The target is a SWIM-type domain-containing protein from land plants (Embryophyta).

Target sequence: MSASSLVADTVWKTIESTQSVTEEQLSILHFLFGKNLERATKIVDQRGVKKISGQPSGRSIFQVVGESRRKEEYFCFPEHYCACYSFFYDIVNRGEQLCCKHQLAARLAAALGAFIDVKVSDEQLALLLIKL

Starting nanobody, numbered sequentially like the target: QLQLVETGGGLVKPGGSLRLSCVVSGFGLIFSIMAWVRQAPGKELEWVSSIRVASRDTYYEDSVKGRFTISTDNAKNTLYLQMSSLKPEDTAVYYCARGHLWDTDPEDIHWGQGTQVTVSS

The two are predicted to dock like this:
């Protein structure tokens, strides 16, 4: 576990517990994640994050709209996985970045309640997860 | 599609109060810098007040400090300007404006249509 991951975890836990973000916290996250944080905040403000929740289980996954002109959508577990190219290429294969912009967007949106809430049946959620 | 729509302007006597509203559609406010900017007849645009929505830090032009209060209601996606102790000098069209936290390009700022505030006897 890198020192950057420990600092990021501390900041994230504070944001999640307070459900708010301070200028200092944004500065720390911006130092750690750079342009990916800038892009993530734009995605959040553009209403690009959906939380898809299955009923009655309450299980959920995030769906995040990409920034490309095709507006591709990526399924994302904020801390562990994103289906985008950058997650697999830069993070998994090369280890060069802590998080992709889609993971950051999902985590910000989840922590701040800044997502479109979509409820589906557990059967519908299972179908979405199989297609990952 | 981002839209900003101001309401709440009108005619008021000196010393009166008004509350301006700016309803934002198409975008959330959280990572926005929201501002009120006014233009009196024959004058240049004058910045009035700004808010960094995430931190709720507020900023005011000196002539309105203590009289105007900027705020947001994120659930309603709405920016407010509470104006009190109004003076004839406050007569202007009031615009709301939205920029993103790290954007520096003026072309990325979005503007509403404006609402007229007139302060006269």
């Amino acid at each position: 576990m890198s020192a950057s991951s420990l600092v990021a975890d501390t900041v994230w836990k504070t944001i999640e517990s307070t459900q708010s973000v301070t200028e200092e916290q944004l500065s720390i996250l911006h130092f750690l994640f750079g342009k990916n944080l800038e892009r993530a905040t734009k995605i959040v403000d553009q209403r690009g994050v959906k939380k898809i929740s299955g009923q009655p289980s309450g299980r959920s996954i995030f769906q995040v709209v990409g920034e490309s002109r095709r507006k591709e959508e990526y399924f994302c577990f904020p801390e562990h996985y994103c289906a985008c190219y950058s997650f697999f290429y830069d993070i998994v294969n090369r280890g060069e970045q802590l998080c992709c912009k889609h993971q950051l967007a999902a985590r910000l949106a989840a922590a701040l309640g800044a997502f479109i809430d979509v409820k589906v049946s557990d059967e519908q959620l299972a179908l979405l997860l199989i297609k990952l | 599609q981002l839209q900003l729509v101001e309401t709440g302007g009108g005619l008021v006597k000196p010393g009166g109060s008004l509350r301006l509203s700016c309803v934002v559609s198409g975008f959330g406010l959280i990572f926005s810098i929201m501002a009120w900017v006014r233009q009196a007849p024959g004058k240049e645009l004058e910045w009035v007040s700004s808010i960094r929505v995430a931190s709720r830090d507020t900023y005011y032009e000196d002539s309105v400090k203590g009289r105007f209060t900027i705020s947001t209601d994120n659930a309603k996606n709405t920016l407010y300007l509470q104006m009190s102790s109004l003076k004839p000098e406050d007569t202007a069209v009031y615009y709301c404006a939205r920029g993103h936290l790290w954007d520096t390009d003026p072309e990325d700022i979005h503007w509403g249509q404006g609402t007229q505030v007139t302060v006269s006897s």

All structures here are predicted, and every change in binding is computed from them rather than measured.

The first variant carries I30P and F31L in the binder's CDR1 loop, and its modelled interaction is much weaker than that of the starting design, which remains the reference. Originally, the binder's Ile30 and Phe31 both hydrogen-bond through their backbones to target Asp45, while Phe31 nestles among target Leu26, Thr41, Val44, Asp45, Leu108 and Leu112. The variant cannot be placed reliably on the target. Proline lacks a backbone NH and leucine is smaller than phenylalanine, so either could be responsible.

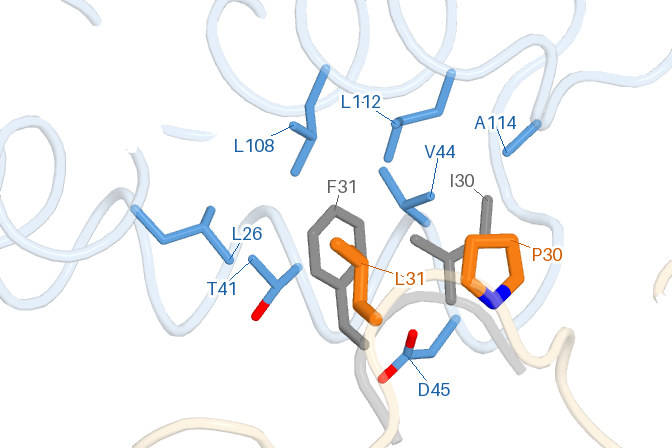
F31L and I30P near target Val44, Asp45 and Leu112, with old side chains gray, new ones orange and target residues blue. Here and below, any dashes link polar atoms that lie close in one sampled model; the description keeps to bonds found in a majority of the models.

With A54V in CDR2, the modelled interface improves greatly. The binder's Ala54 only grazes target Val21 and Leu26, whereas valine rests against both and against Glu23. Its two extra methyl groups probably fill a gap beside this hydrophobic patch. This variant becomes the reference.

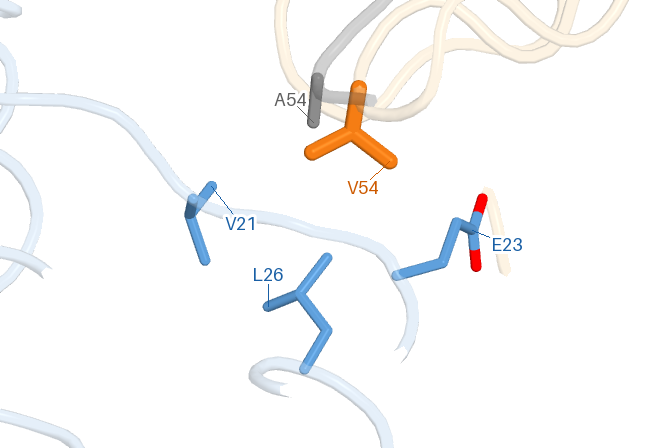
A54V beside target Val21, Glu23 and Leu26.

Combining I30M, F31G and V54Y makes the modelled interaction far weaker. No dependable binding geometry emerges. Glycine removes the whole side chain of binder Phe31, and tyrosine may be too bulky for the site Val54 occupies, but these effects cannot be separated.

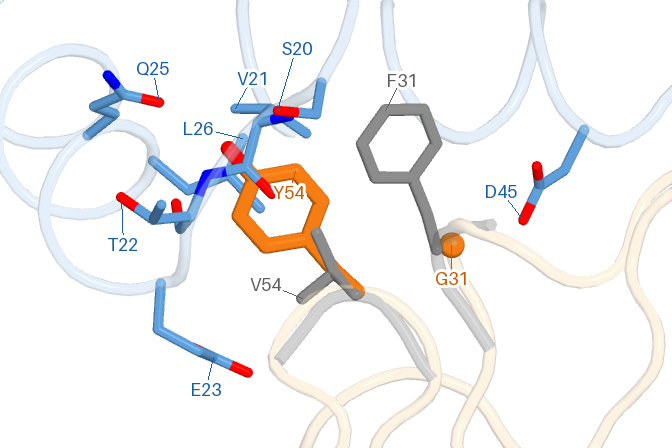
F31G and V54Y, overlaid on the reference pose, near target Val21, Glu23, Leu26 and Asp45.

The pair F27T and F31I causes the modelled interface to deteriorate sharply. In the reference, binder Phe27 lies against target Gln46; the variant's contacts are too uncertain to describe. Isoleucine keeps position 31 hydrophobic, but its branched shape may be a poor substitute for a flat ring. Losing Phe27 could also contribute.

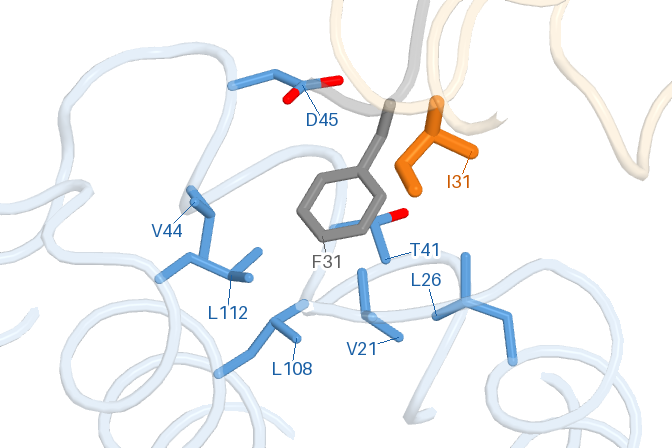
F31I among target Leu26, Thr41, Val44, Leu108 and Leu112.

When F31L, R52N and W102H are made together, the modelled interaction gets much weaker. All three binding loops change, and no trustworthy pose results. Besides the Phe31 ring, the binder gives up the salt bridge from Arg52 to target Glu23 and the broad face of Trp102, which covers target His30, Leu37, Glu38 and Thr41. Any of these losses could matter.

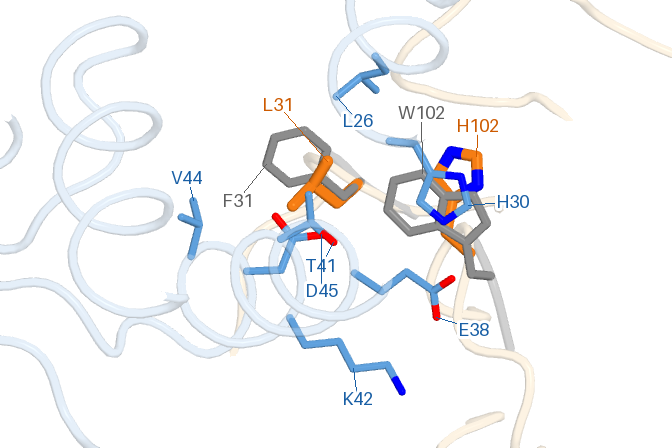
F31L and W102H, overlaid on the reference pose, near target His30, Glu38, Thr41 and Val44.

F31Y alone leaves the modelled interaction far weaker. A single added hydroxyl is enough to make the binder's placement uncertain. The likely reason is that the pocket lined by target Val44, Leu108 and Leu112 offers it neither room nor a polar partner. This variant isolates binder position 31, and suggests that replacing Phe31 contributes to the earlier losses too.

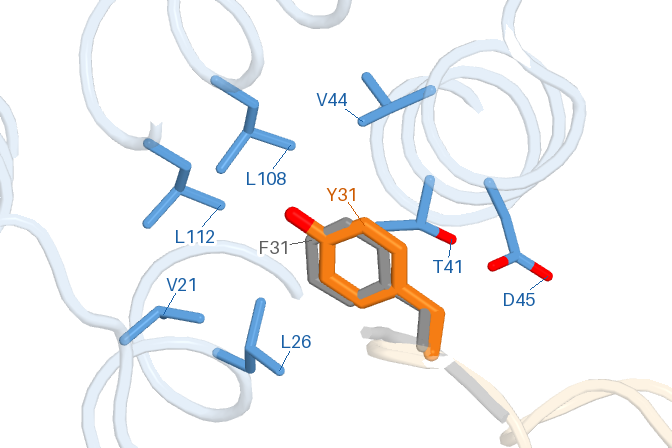
F31Y among target Leu26, Val44, Asp45, Leu108 and Leu112.

With F27L, L29V and F31P, the modelled interface deteriorates severely. The binder shifts: Pro31 sits against target Val21, Thr22, Glu23 and Leu26, while Ile30 moves onto target Thr41, Val44 and Asp45. The backbone hydrogen bonds from binder Gly28 and Ile30 to Asp45 disappear, Val54 leaves target Val21, and Leu27 finds no lasting partner. The rearranged loop apparently cannot make up for these losses.

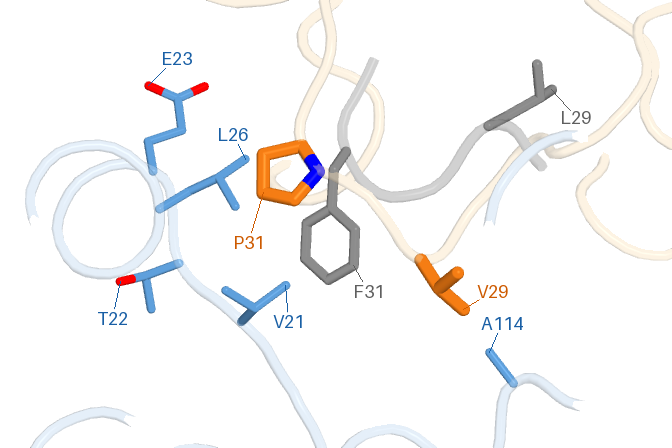
F31P and L29V near target Val21, Glu23, Leu26 and Ala114, with the reference binder overlaid on the new pose.

V54I leaves the modelled interaction essentially unchanged. Isoleucine keeps the contact with target Val21, though not those with Glu23 and Leu26. Either branched hydrophobic residue seems adequate, which hints that reaching Val21 matters most. The reference keeps Val54.

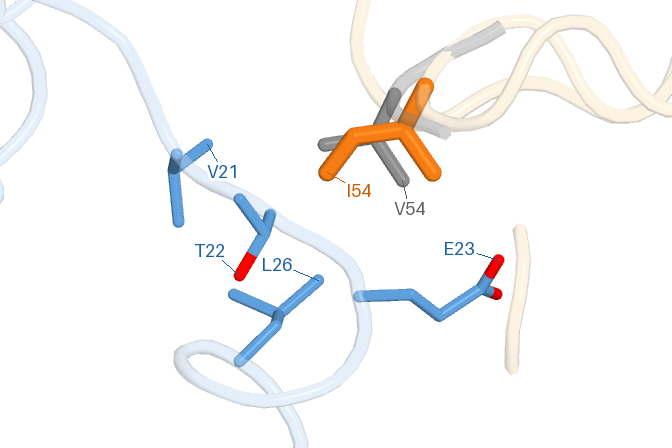
V54I beside target Val21, Thr22, Glu23 and Leu26.

S55T and D57V together make the modelled interaction stronger. The binder's Thr55 retains serine's hydrogen bond to target Glu23 and also reaches Thr22. Binder Asp57 has no consistent partner, whereas Val57 leans on Glu23, as Arg52 now does too. Closer packing and the removal of a negative charge near the glutamate may both help, although binder Phe31 and Val54 lose contact with target Leu26. Both mutations enter the reference.

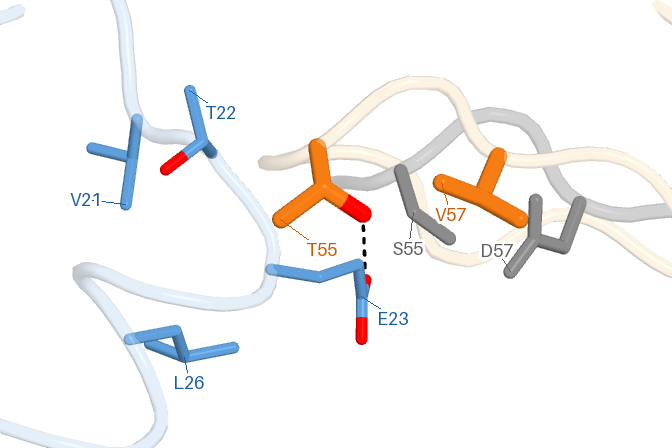
S55T and D57V near target Thr22 and Glu23.

After F27Y, I30V and S32A, the modelled interface improves. The binder's Tyr27 still lies against target Gln46, and Val30 keeps the backbone hydrogen bond to target Asp45 while giving up contact with Leu112. Where binder Ser32 only brushes Asp45, Ala32 forms a backbone hydrogen bond to it. That bond is a plausible source of the gain, but none of these mutations is tested alone. All three are carried forward.

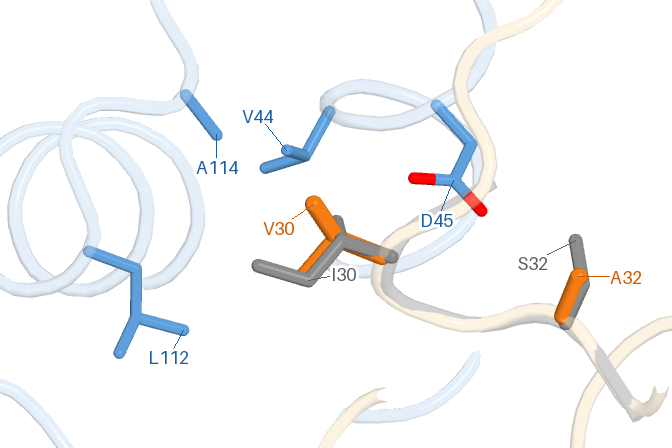
I30V and S32A near target Val44, Asp45, Leu112 and Ala114.

The variant with V30K, V54Y and L101R has a much weaker modelled interaction. Its position on the target is unresolved. Long, charged side chains replace binder Val30, beside target Asp45, and binder Leu101, at the edge of target Leu26. Tyrosine may also crowd target Val21, although V54Y appears only alongside other mutations and cannot be blamed individually.

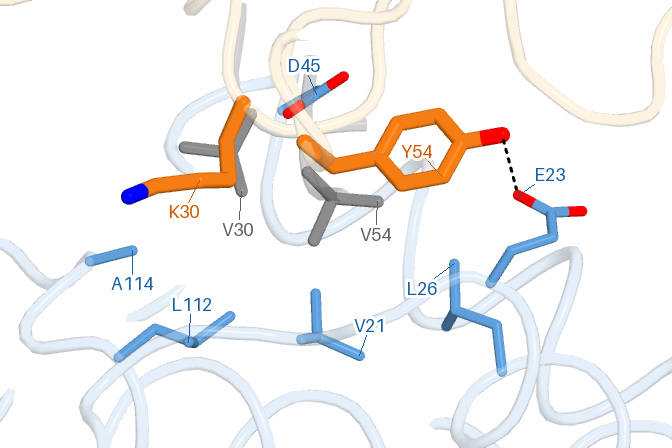
V54Y and V30K near target Val21, Leu26, Asp45 and Leu112.

R52T with T55K makes the modelled interface deteriorate greatly. Binder Thr52 cannot form arginine's salt bridge to target Glu23. Lys55 still touches Glu23, but lacks threonine's hydrogen bond and its contact with target Thr22, and binder Val57 loses its hold as well. A positive charge at position 55 does not appear to replace this network.

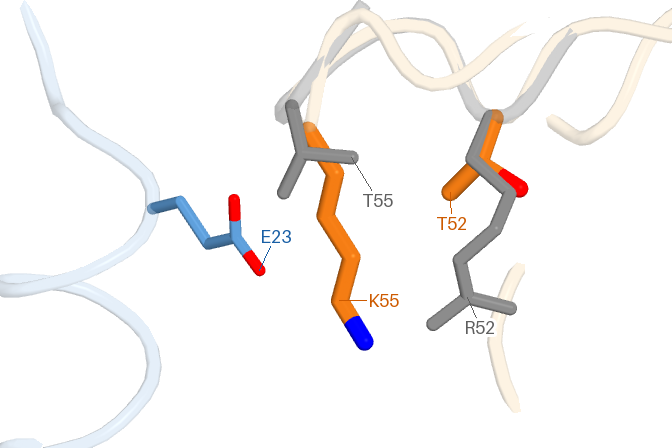
T55K and R52T beside target Glu23, with the reference binder overlaid on the new pose.

With R52Q alone, the modelled interaction stays about the same. Target Glu23 loses both the salt bridge and the hydrogen bond from binder Thr55, while binder Leu101 settles against target Leu26, perhaps in compensation. The salt bridge therefore seems dispensable, and its loss alone is unlikely to explain the preceding result. The reference retains Arg52.

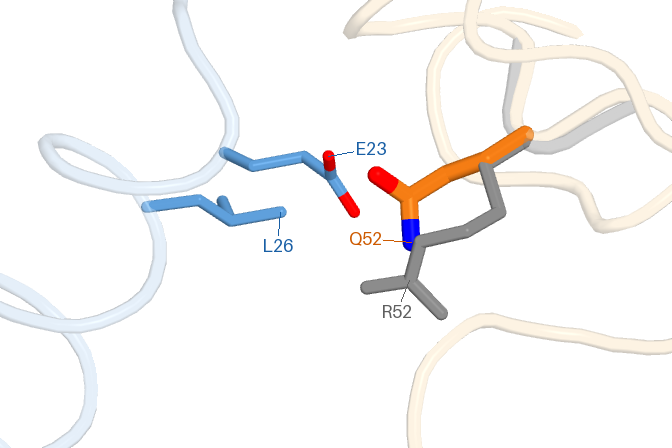
R52Q near target Glu23 and Leu26.

Y27H and G28H make no appreciable difference to the modelled interface. Binder His27 touches target Asp45 and Gln46. His28 preserves glycine's backbone-to-backbone hydrogen bond with Asp45 and adds packing against target Asp45, Arg47 and Ala114. The contacts do not explain why this extra packing brings no gain, and neither mutation is kept.

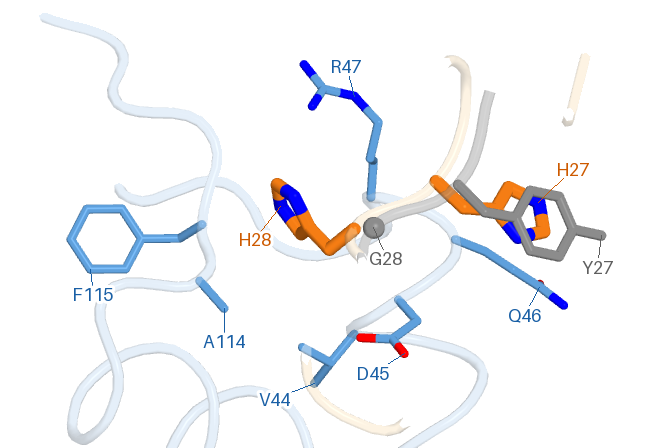
G28H and Y27H near target Asp45, Gln46, Arg47 and Ala114.

T55S and V57D restore two starting residues, and the modelled interaction gets weaker. Binder Ser55 still hydrogen-bonds to target Glu23 but no longer reaches Thr22, and Asp57 hardly meets Glu23, whose like charge may repel it. Target Leu26 regains contact with binder Val54 but loses it with Trp102. The reversal supports the value of Thr55 and Val57 as a pair, and both stay.

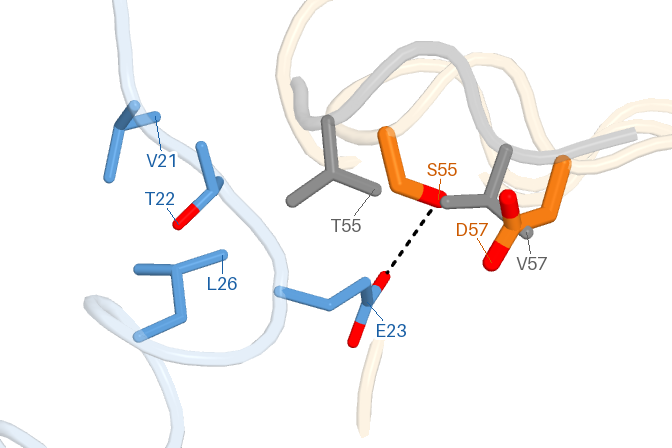
T55S and V57D near target Thr22, Glu23 and Leu26.

With R52K, the modelled interaction holds steady. Lysine reproduces arginine's packing and salt bridge with target Glu23, as might be expected of another long, positive side chain. Binder Thr55 and Leu101 gain contact with target Leu26 without evident benefit, so the reference stands.

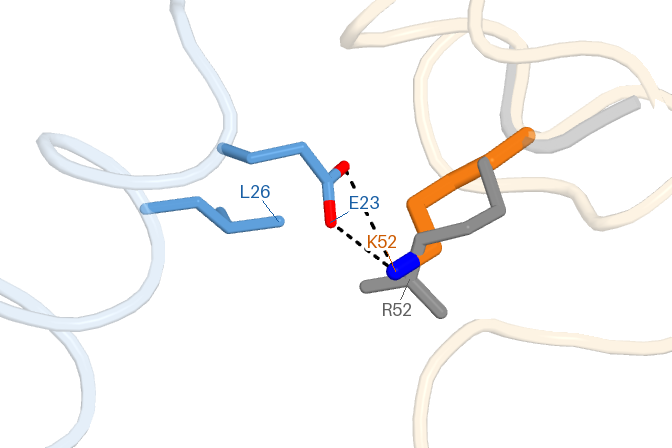
R52K near target Glu23 and Leu26.

The best design overall carries F27Y, I30V, S32A, A54V, S55T and D57V. Its interface is predicted with confidence, and its modelled interaction is much stronger than that of the starting nanobody.

Final sequence: QLQLVETGGGLVKPGGSLRLSCVVSGYGLVFAIMAWVRQAPGKELEWVSSIRVVTRVTYYEDSVKGRFTISTDNAKNTLYLQMSSLKPEDTAVYYCARGHLWDTDPEDIHWGQGTQVTVSS

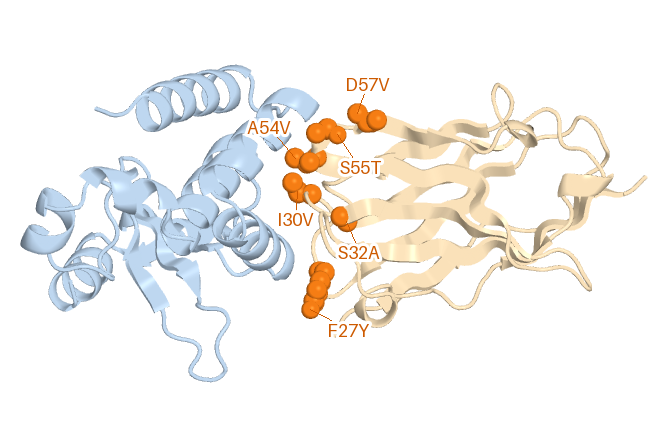
The final complex, with the target pale blue, the binder pale orange and side chains that differ from the start as orange spheres.

Against this target, the predictions favor a binder that seats Phe31 among target Val44, Leu108 and Leu112, and surrounds target Asp45 with backbone hydrogen bonds from positions 28, 30, 31 and 32. In CDR2, they favor valine or isoleucine at 54 against target Val21, and the uncharged pair Thr55 and Val57 around target Glu23. Position 52 accepts arginine, lysine or glutamine, and positions 27 and 28 also tolerate some change.

In CDR3, binder Arg98 and Asp103 form salt bridges with target Asp45 and Lys42, respectively, while His100 hydrogen-bonds to target Thr41 and Trp102 covers the neighboring helical surface, though none is tested individually. The predictions argue against replacing Phe31, even with tyrosine, against shrinking position 54 to alanine, and against the pairs Ser55 with Asp57 and Thr52 with Lys55.